# A minibinder interface with a pRiA4b Orf3-like domain

The target is a plasmid pRiA4b Orf3-like domain-containing protein from Alphaproteobacteria, and its sequence here may represent a single domain. The site comprises an exposed β-strand, a neighbouring helix and nearby loops.

Target sequence: MPVPSEILQLKLRLLGISPMVWRRVFVSSSITLRELHGILQVAMGWDGIHLFQFDIRAVDYGSWELHAASPDVPLSGFGFCRNDRLSYIYDMGGYWKHEVRVEASPWRSKPDQFRWEADDGRDQRRRAV

Starting 63-residue binder: MKVEVDLEKGIIEVTLEEGDTLSSALKEMAKLIKEYKLEKWPLEVVVGEDSLKLIFKPKYRER

In silico complex, binder last:
């Protein structure tokens, strides 16, 4: 059973810095926040060795050492819309806080229809919306 | 792992080969960003199934 996945265009910018340092990343909405963390680390040129946290709608997801919820959740579960924003914080000692903004997707409507969820999409076990 | 660099277009592409993981490719891309001194550039990163593409000469600028 194919399940469409969406390409998200995200703009990452490091707060409190002038001139502004920003990155744009294009990722499948099927990736998890943990995977997104790794991608953002690369985009910023960092090595991923410190704790991290996403703040989405007042819920923290990230490193368990910070008492955050599990980051092993897909982006698609959040129902992001254009111009939604979330925070990404890396390295609690340096406190590199970023704004991540959901931008318009450069891909317009071409579906990736070959996703299979579980076994033939039959018993997906009632998915999270 | 295959690395292709096109400085004229401002594109670095890392293609995963047998034995490579997304994690290893991400580490390689991070190294390339440092090697080419791109840390403070506006960068775009496209994550595909078997490749990472870094674009460091985007036409769009923001304030």

Binder strand 3 initially pairs with the target strand running from Trp22 to Val27, while binder helix 1 lies against target Ile39 and Val42. All structures and outcomes are computed, and no experiment supports them. Each design is made from, and compared with, the best one so far, called the reference.

## The paired strands

V45L is predicted to be advantageous and becomes the reference. Binder residue 45, in strand 3, keeps its backbone hydrogen bonds to target Arg24 and Phe26 but stops packing against Val25 and Ala43. The pose shifts, bringing binder Val46 against target Phe114. The longer side chain may help by reseating the strand, since it gains no contact itself.

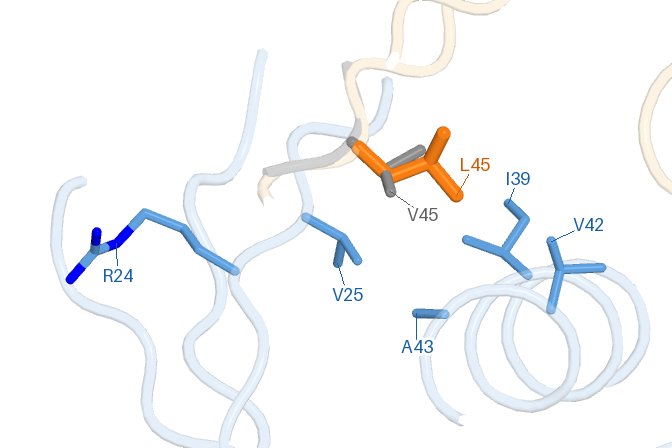
V45L near target Arg24, Val25, Ile39, Val42 and Ala43, with the old binder overlaid on the new pose, the old side chain gray, the new one orange and target residues blue. Dashes in these pictures mark polar contacts in a single prediction; some don't hold up in repeat predictions, and the text doesn't count them.

E39W/E44L/G48W/I55V is predicted to be tolerated, with no net effect, and is not retained. In strand 3, binder Leu44 gives up the glutamate's salt bridge to target Arg24 but joins Val55 of strand 4 against target Trp116. In the binder's loops, Trp48 reaches target Ile7 and Ser28, and Trp39 keeps a backbone hydrogen bond to target Arg23. The added packing may simply offset the lost charge pair.

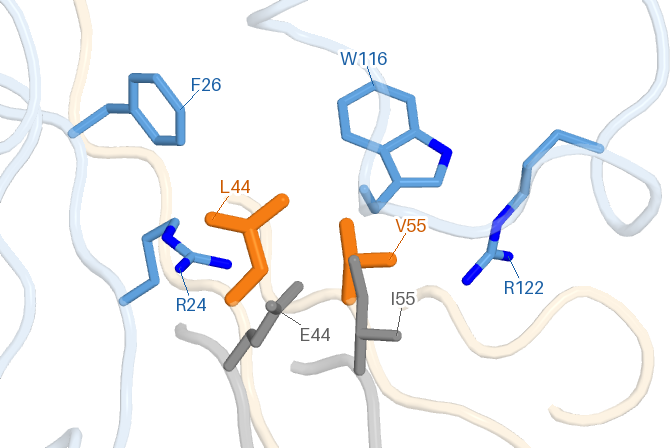
E44L and I55V beside target Arg24, Phe26, Trp116 and Arg122.

## Helix 1 and the target's Gly45 loop

For A30L the predicted effect is advantageous, and the change is carried forward. Alanine at this position of binder helix 1 touches only target Val42, whereas leucine also reaches Gly45, Trp46 and Asp47. It plausibly covers more of the loop, where glycine leaves the backbone open to a nonpolar partner.

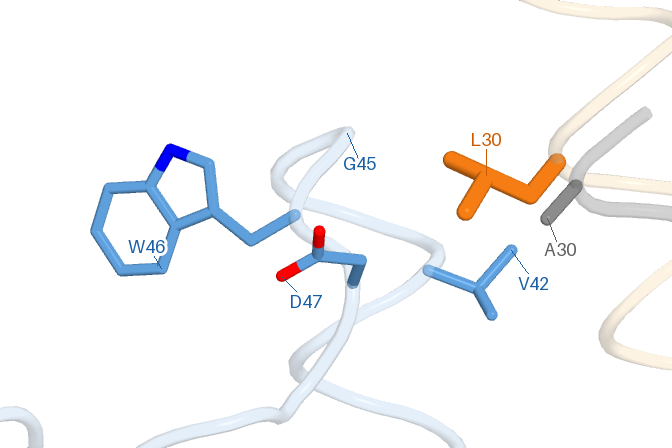
A30L beside target Val42, Gly45, Trp46 and Asp47.

L30I is predicted to be severely damaging, so leucine stays. Binder Ile30 retains target Val42 but loses the loop, and the pose moves. Isoleucine branches next to the backbone, which probably limits its reach and suits the helix less well.

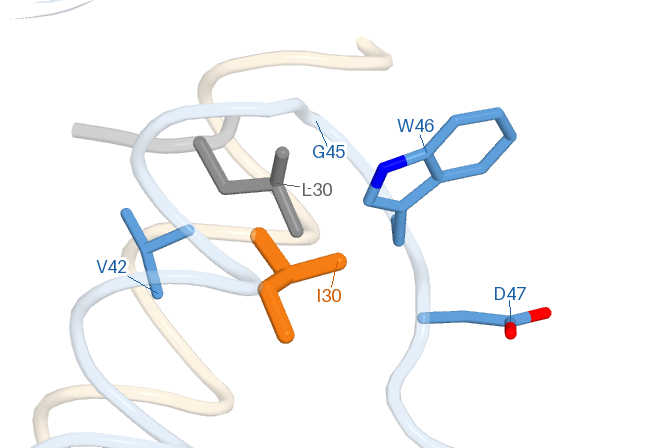
L30I with target Val42, Gly45, Trp46 and Asp47.

## The binder's sheet and its loops

V46I/K53I is predicted to be tolerated without benefit and is set aside. Binder residue 46, in strand 3, remains on target Phe26 and exchanges Phe114 for Pro111 and Trp116, trading one nonpolar surface for another. Binder residue 53, in strand 4, has no persistent target contact in either form.

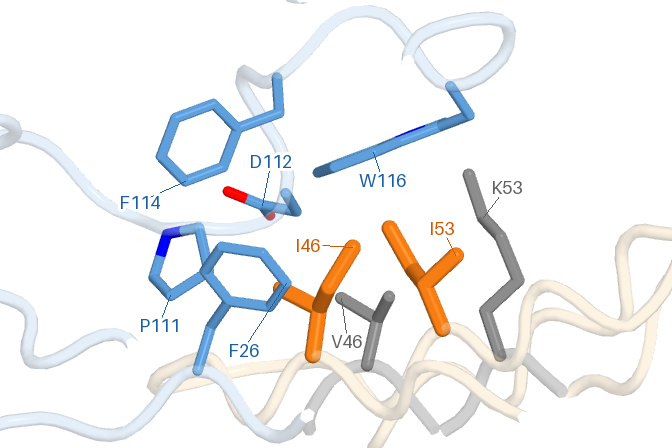
V46I and K53I near target Phe26, Pro111, Phe114 and Trp116.

K9R is also predicted to be tolerated, leaving the reference unchanged. This binder loop position keeps its positive charge and forms no lasting contact with the target.

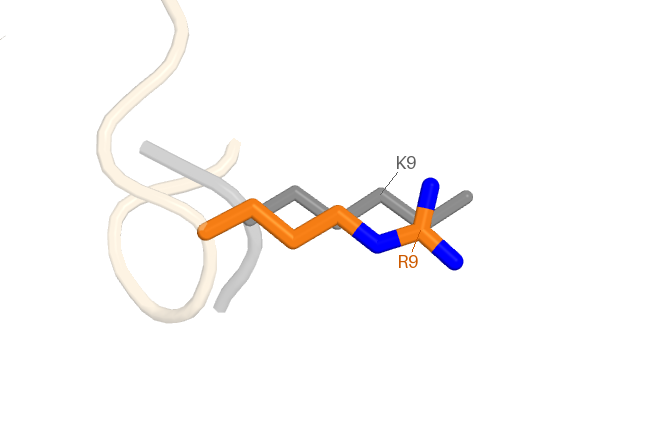
K9R, with no target residue near enough to be drawn.

The combination M1P/K9R/E13I/L43E is predicted to be advantageous and becomes the reference. Binder Ile13, in strand 2, gains contact with target Trp116, whose indole suits a nonpolar neighbour. Binder Glu43, in strand 3, keeps the backbone bond to target Arg24 but loses the leucine's packing on Arg23, which binder Pro42 takes up in the shifted pose. Binder Pro1 and Arg9 stay clear of the target. Ile13 is a plausible contributor, although no design isolates it.

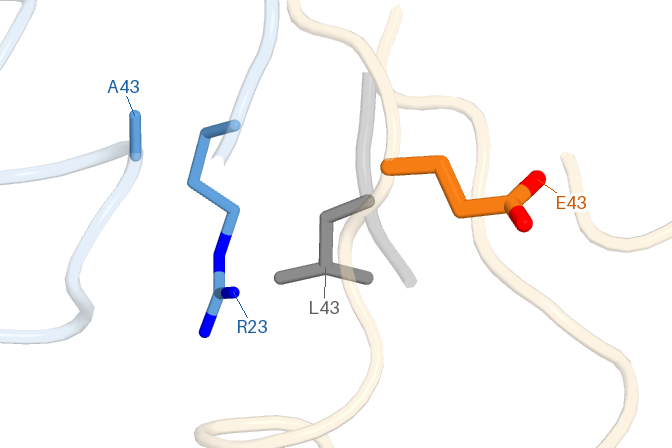
L43E beside target Arg23 and Ala43.

## The helix contact and the approach to strand 3

Prediction rates L22K/L26F as severely damaging, and both leucines are kept. In the reference, these helix 1 residues lie along the target helix, Leu22 against Glu35 and Leu26 against Gly38, Ile39 and Val42. The new design cannot be placed reliably on the target. Phenylalanine may be too bulky for so close an approach, but the lysine could also be responsible.

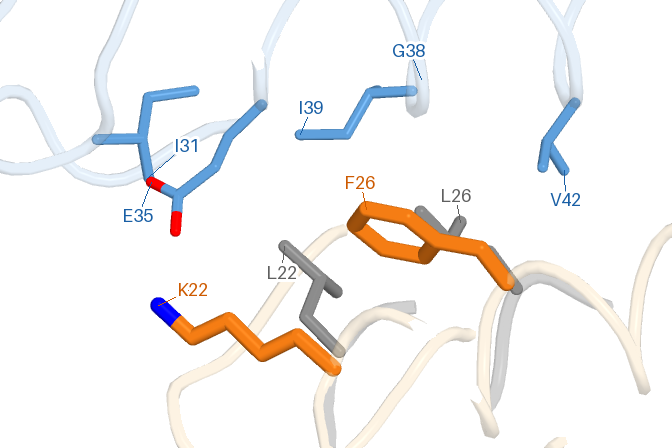
L22K and L26F with target Ile31, Glu35, Gly38, Ile39 and Val42.

E39M/E49N, in the binder's loops, is predicted to be damaging and is dropped. Binder residue 39 trades its backbone hydrogen bond to target Arg23 for packing on Met44 and Gly45, while residue 49 remains out of contact. As the pose shifts, target Arg23 gains a salt bridge to binder Glu43 and loses its packing with binder Pro42. That exchange may be unfavorable, as may the removal of negative charge near an arginine-rich site.

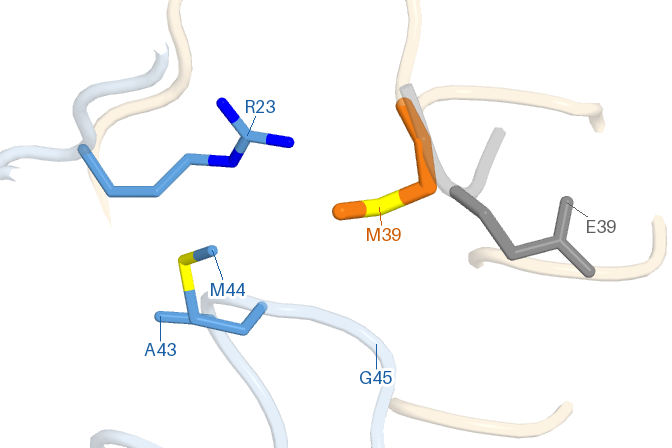
E39M near target Arg23, Ala43, Met44 and Gly45.

L26M is predicted to be strongly damaging and is not adopted. Binder Met26 touches the same target residues as leucine, Gly38, Ile39 and Val42, so the contacts do not explain the loss. The pose does shift, and the flexible methionine may hold the helices together less precisely.

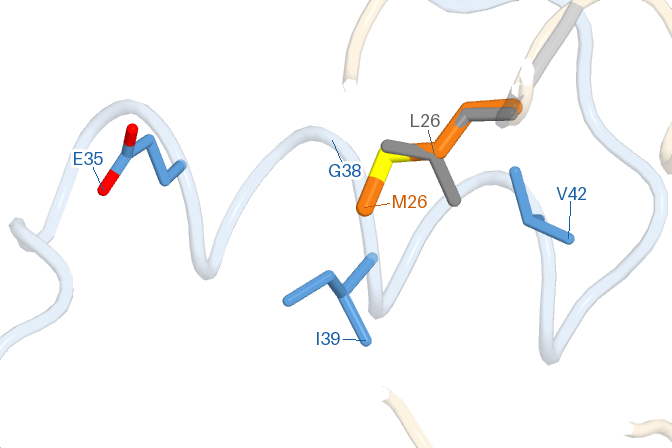
L26M against target Glu35, Gly38, Ile39 and Val42.

## Along the binder's strands

V46I/I55K is predicted to be advantageous, and both changes enter the reference. Binder Ile46 stays on target Phe26 but loses the valine's contact with Phe114, and binder residue 55 has no stable contact before or after. The contacts leave the gain unexplained. Lysine may suit an exposed position on strand 4, and the earlier neutral result with V46I/K53I cautions against crediting Ile46 alone.

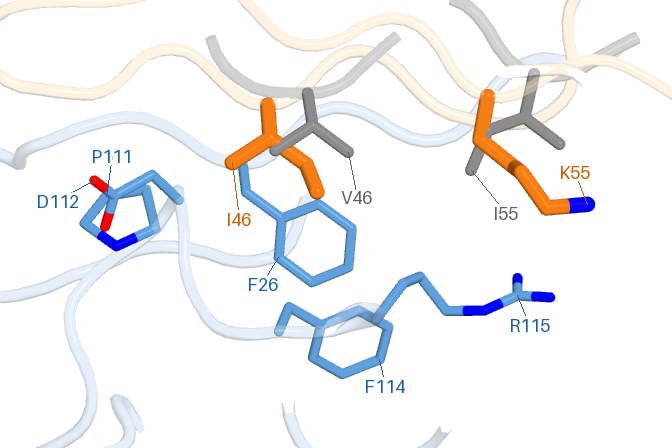
V46I and I55K near target Phe26, Pro111, Phe114 and Arg115.

With P42D, the predicted effect is severely damaging, and proline is retained. Binder Pro42, just before strand 3, packs on target Arg23 and hydrogen-bonds to it through the backbone. Aspartate loses these interactions and instead packs and hydrogen-bonds with target Trp22. A restored salt bridge between binder Glu44 and target Arg24 does not compensate, suggesting that the rigid proline helps position the start of the strand.

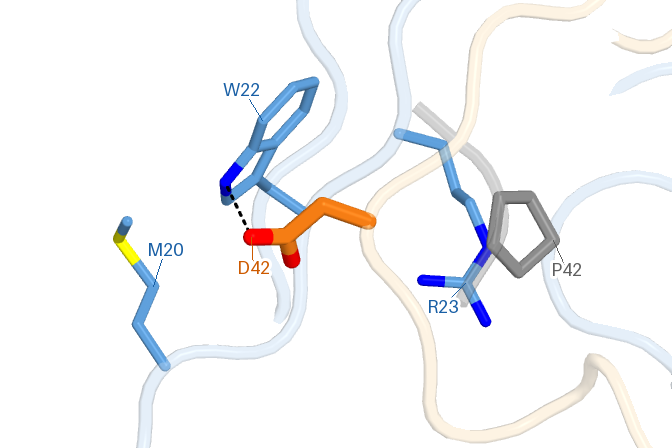
P42D near target Met20, Trp22 and Arg23, with the old binder overlaid on the new pose.

K2Y/L32F is predicted to be advantageous and supplies the new reference. In binder strand 1, Tyr2 packs on target Arg127, where lysine made no regular contact. An aromatic ring is a natural partner for arginine, whereas lysine carries a like charge. Binder Phe32, in helix 1, does not engage the target but could act through the fold, so the credit cannot be divided. Elsewhere, binder Glu39 and Glu43 gain target Gly45 and Trp22 respectively, and binder Leu30 loses target Trp46.

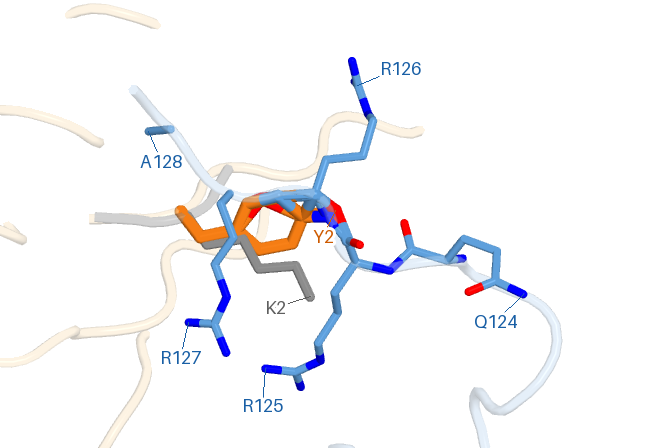
K2Y near target Gln124 to Ala128, with the old binder overlaid on the new pose.

## Around the target helix

L30F/L45D is predicted to be severely damaging and is discarded. In the reference, binder Leu30 rests on target Gly45, and binder Leu45 now packs on target Ile39, Val42 and Ala43 alongside its strand pairing. No dependable complex is obtained with the changes. Burying aspartate in this nonpolar patch is likely to be costly, although phenylalanine may also crowd the loop.

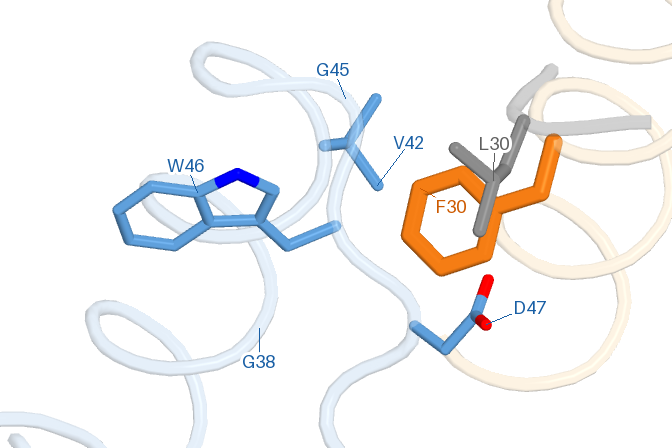
L30F overlaid on the earlier design's pose, near target Gly38, Val42, Gly45, Trp46 and Asp47.

L30R is predicted to be damaging, and the reference stands. Binder Arg30 leaves target Gly45, packs on Val42 and Asp47, and hydrogen-bonds to the Trp46 backbone, while binder Glu43 loses target Trp22. The new interactions may not repay the cost of confining a flexible, charged side chain.

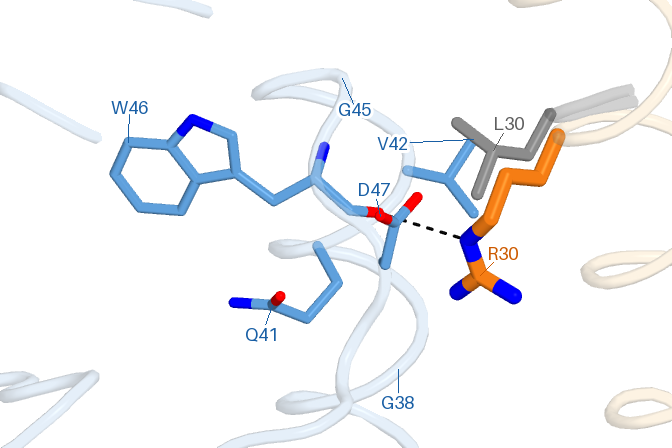
L30R beside target Val42, Gly45, Trp46 and Asp47.

The helix 1 pair L30A/I33V is predicted to be highly damaging and is not kept. Binder Ala30 loses target Gly45 and only grazes Val42, which binder residue 33 merely brushes in either form. The pose shifts, and binder Leu45 loses target Ala43. This agrees with the earlier advantage of leucine over alanine, though I33V may contribute.

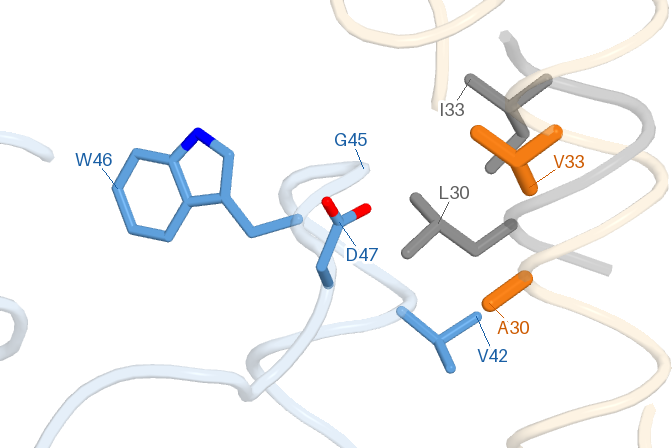
L30A and I33V with target Val42, Gly45, Trp46 and Asp47.

For L26I, the prediction is again severely damaging, so leucine remains. Binder Leu26 fits against target Gly38, Ile39 and Val42, yet its isomer yields no convincing placement. Together with L26M, this suggests that the position depends on leucine's shape as well as its hydrophobicity.

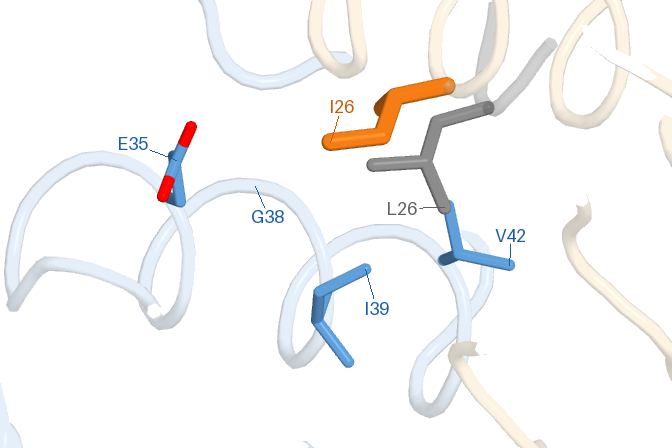
L26I with target Glu35, Gly38, Ile39 and Val42.

## The edge and face of the sheet

P42E is predicted to be strongly damaging and is not carried forward. Binder Pro42 engages target Arg23 and Ala43, whereas glutamate holds no consistent contact. In the shifted pose, binder Glu39 and Glu43 lose target Gly45 and Trp22, although Glu43 gains a salt bridge to target Arg23. As with aspartate, the loop probably suffers from losing proline's constraint.

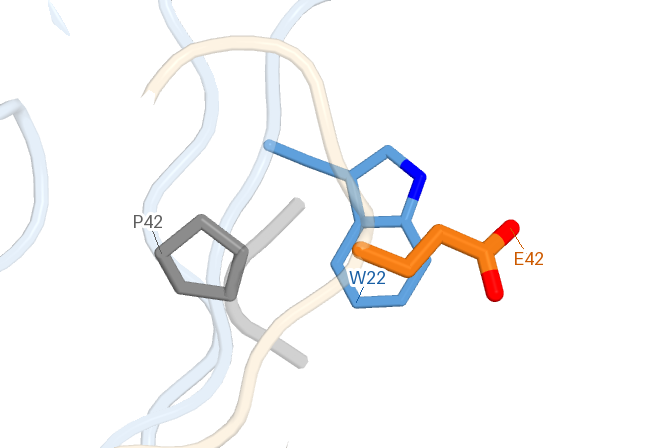
P42E near target Trp22, with the old binder overlaid on the new pose.

I13M/L30S/I46M/S51V is predicted to be damaging and does not replace the reference. Target Trp116 keeps binder residue 13 and packs more closely with Val51 of binder strand 4, but loses binder residue 46, which by now touches it along with target Phe26 and Phe114. Binder Ser30 loses target Gly45 and barely reaches Val42 and Trp46. The small polar serine is a likely liability, but its effect is not isolated.

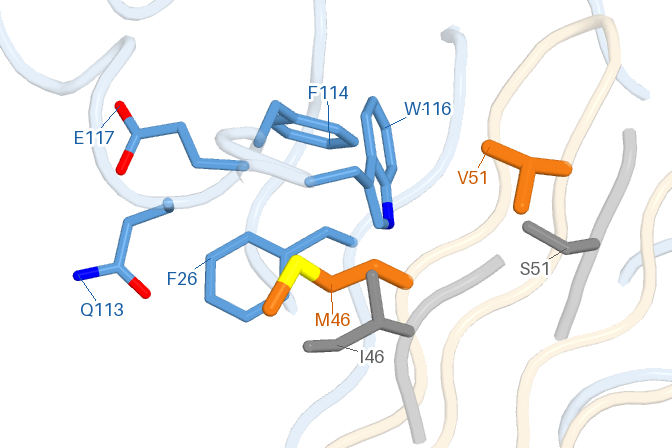
I46M and S51V near target Phe26, Phe114 and Trp116.

## The resulting interface

The best design is the reference established by K2Y/L32F, carrying M1P/K2Y/K9R/E13I/A30L/L32F/L43E/V45L/V46I/I55K overall. Its interface is modelled with confidence and is predicted to be far better than that of the starting binder.

Final binder sequence: PYVEVDLERGIIIVTLEEGDTLSSALKEMLKFIKEYKLEKWPEELIVGEDSLKLKFKPKYRER

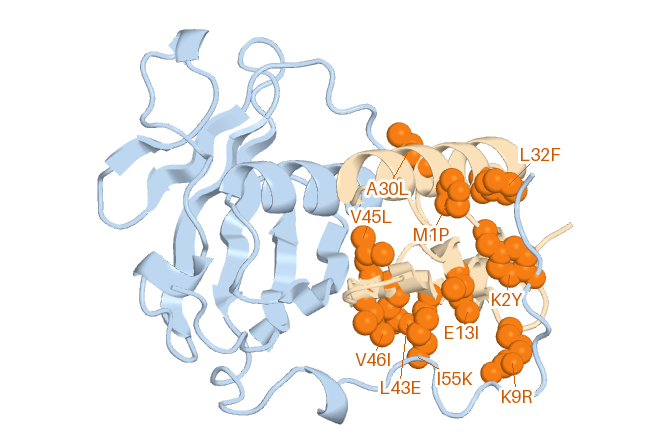
The whole final complex, with the target pale blue, the binder pale orange and side chains that differ from the start as orange spheres.

The predictions favor a binder that pairs a strand with target Arg24 and Phe26, through the backbone of binder residues 43, 45 and 47, and lays a helix against the target helix. Leucine is preferred at binder position 26 for target Gly38, Ile39 and Val42, at 45 for target Ile39, Val42 and Ala43, and at 30 for the target's Gly45 loop. Proline is preferred at binder position 42, beside target Arg23. Less certainly, since they arrive with other changes, binder Ile13 and Ile46 suit the aromatic patch of target Phe26, Phe114 and Trp116, and binder Tyr2 suits target Arg127.

The predictions disfavor isoleucine or methionine at binder position 26, small, β-branched or charged residues at 30, acidic residues at 42 and probably a buried charge at 45. At these positions, shape appears to matter more than an added hydrogen bond or salt bridge.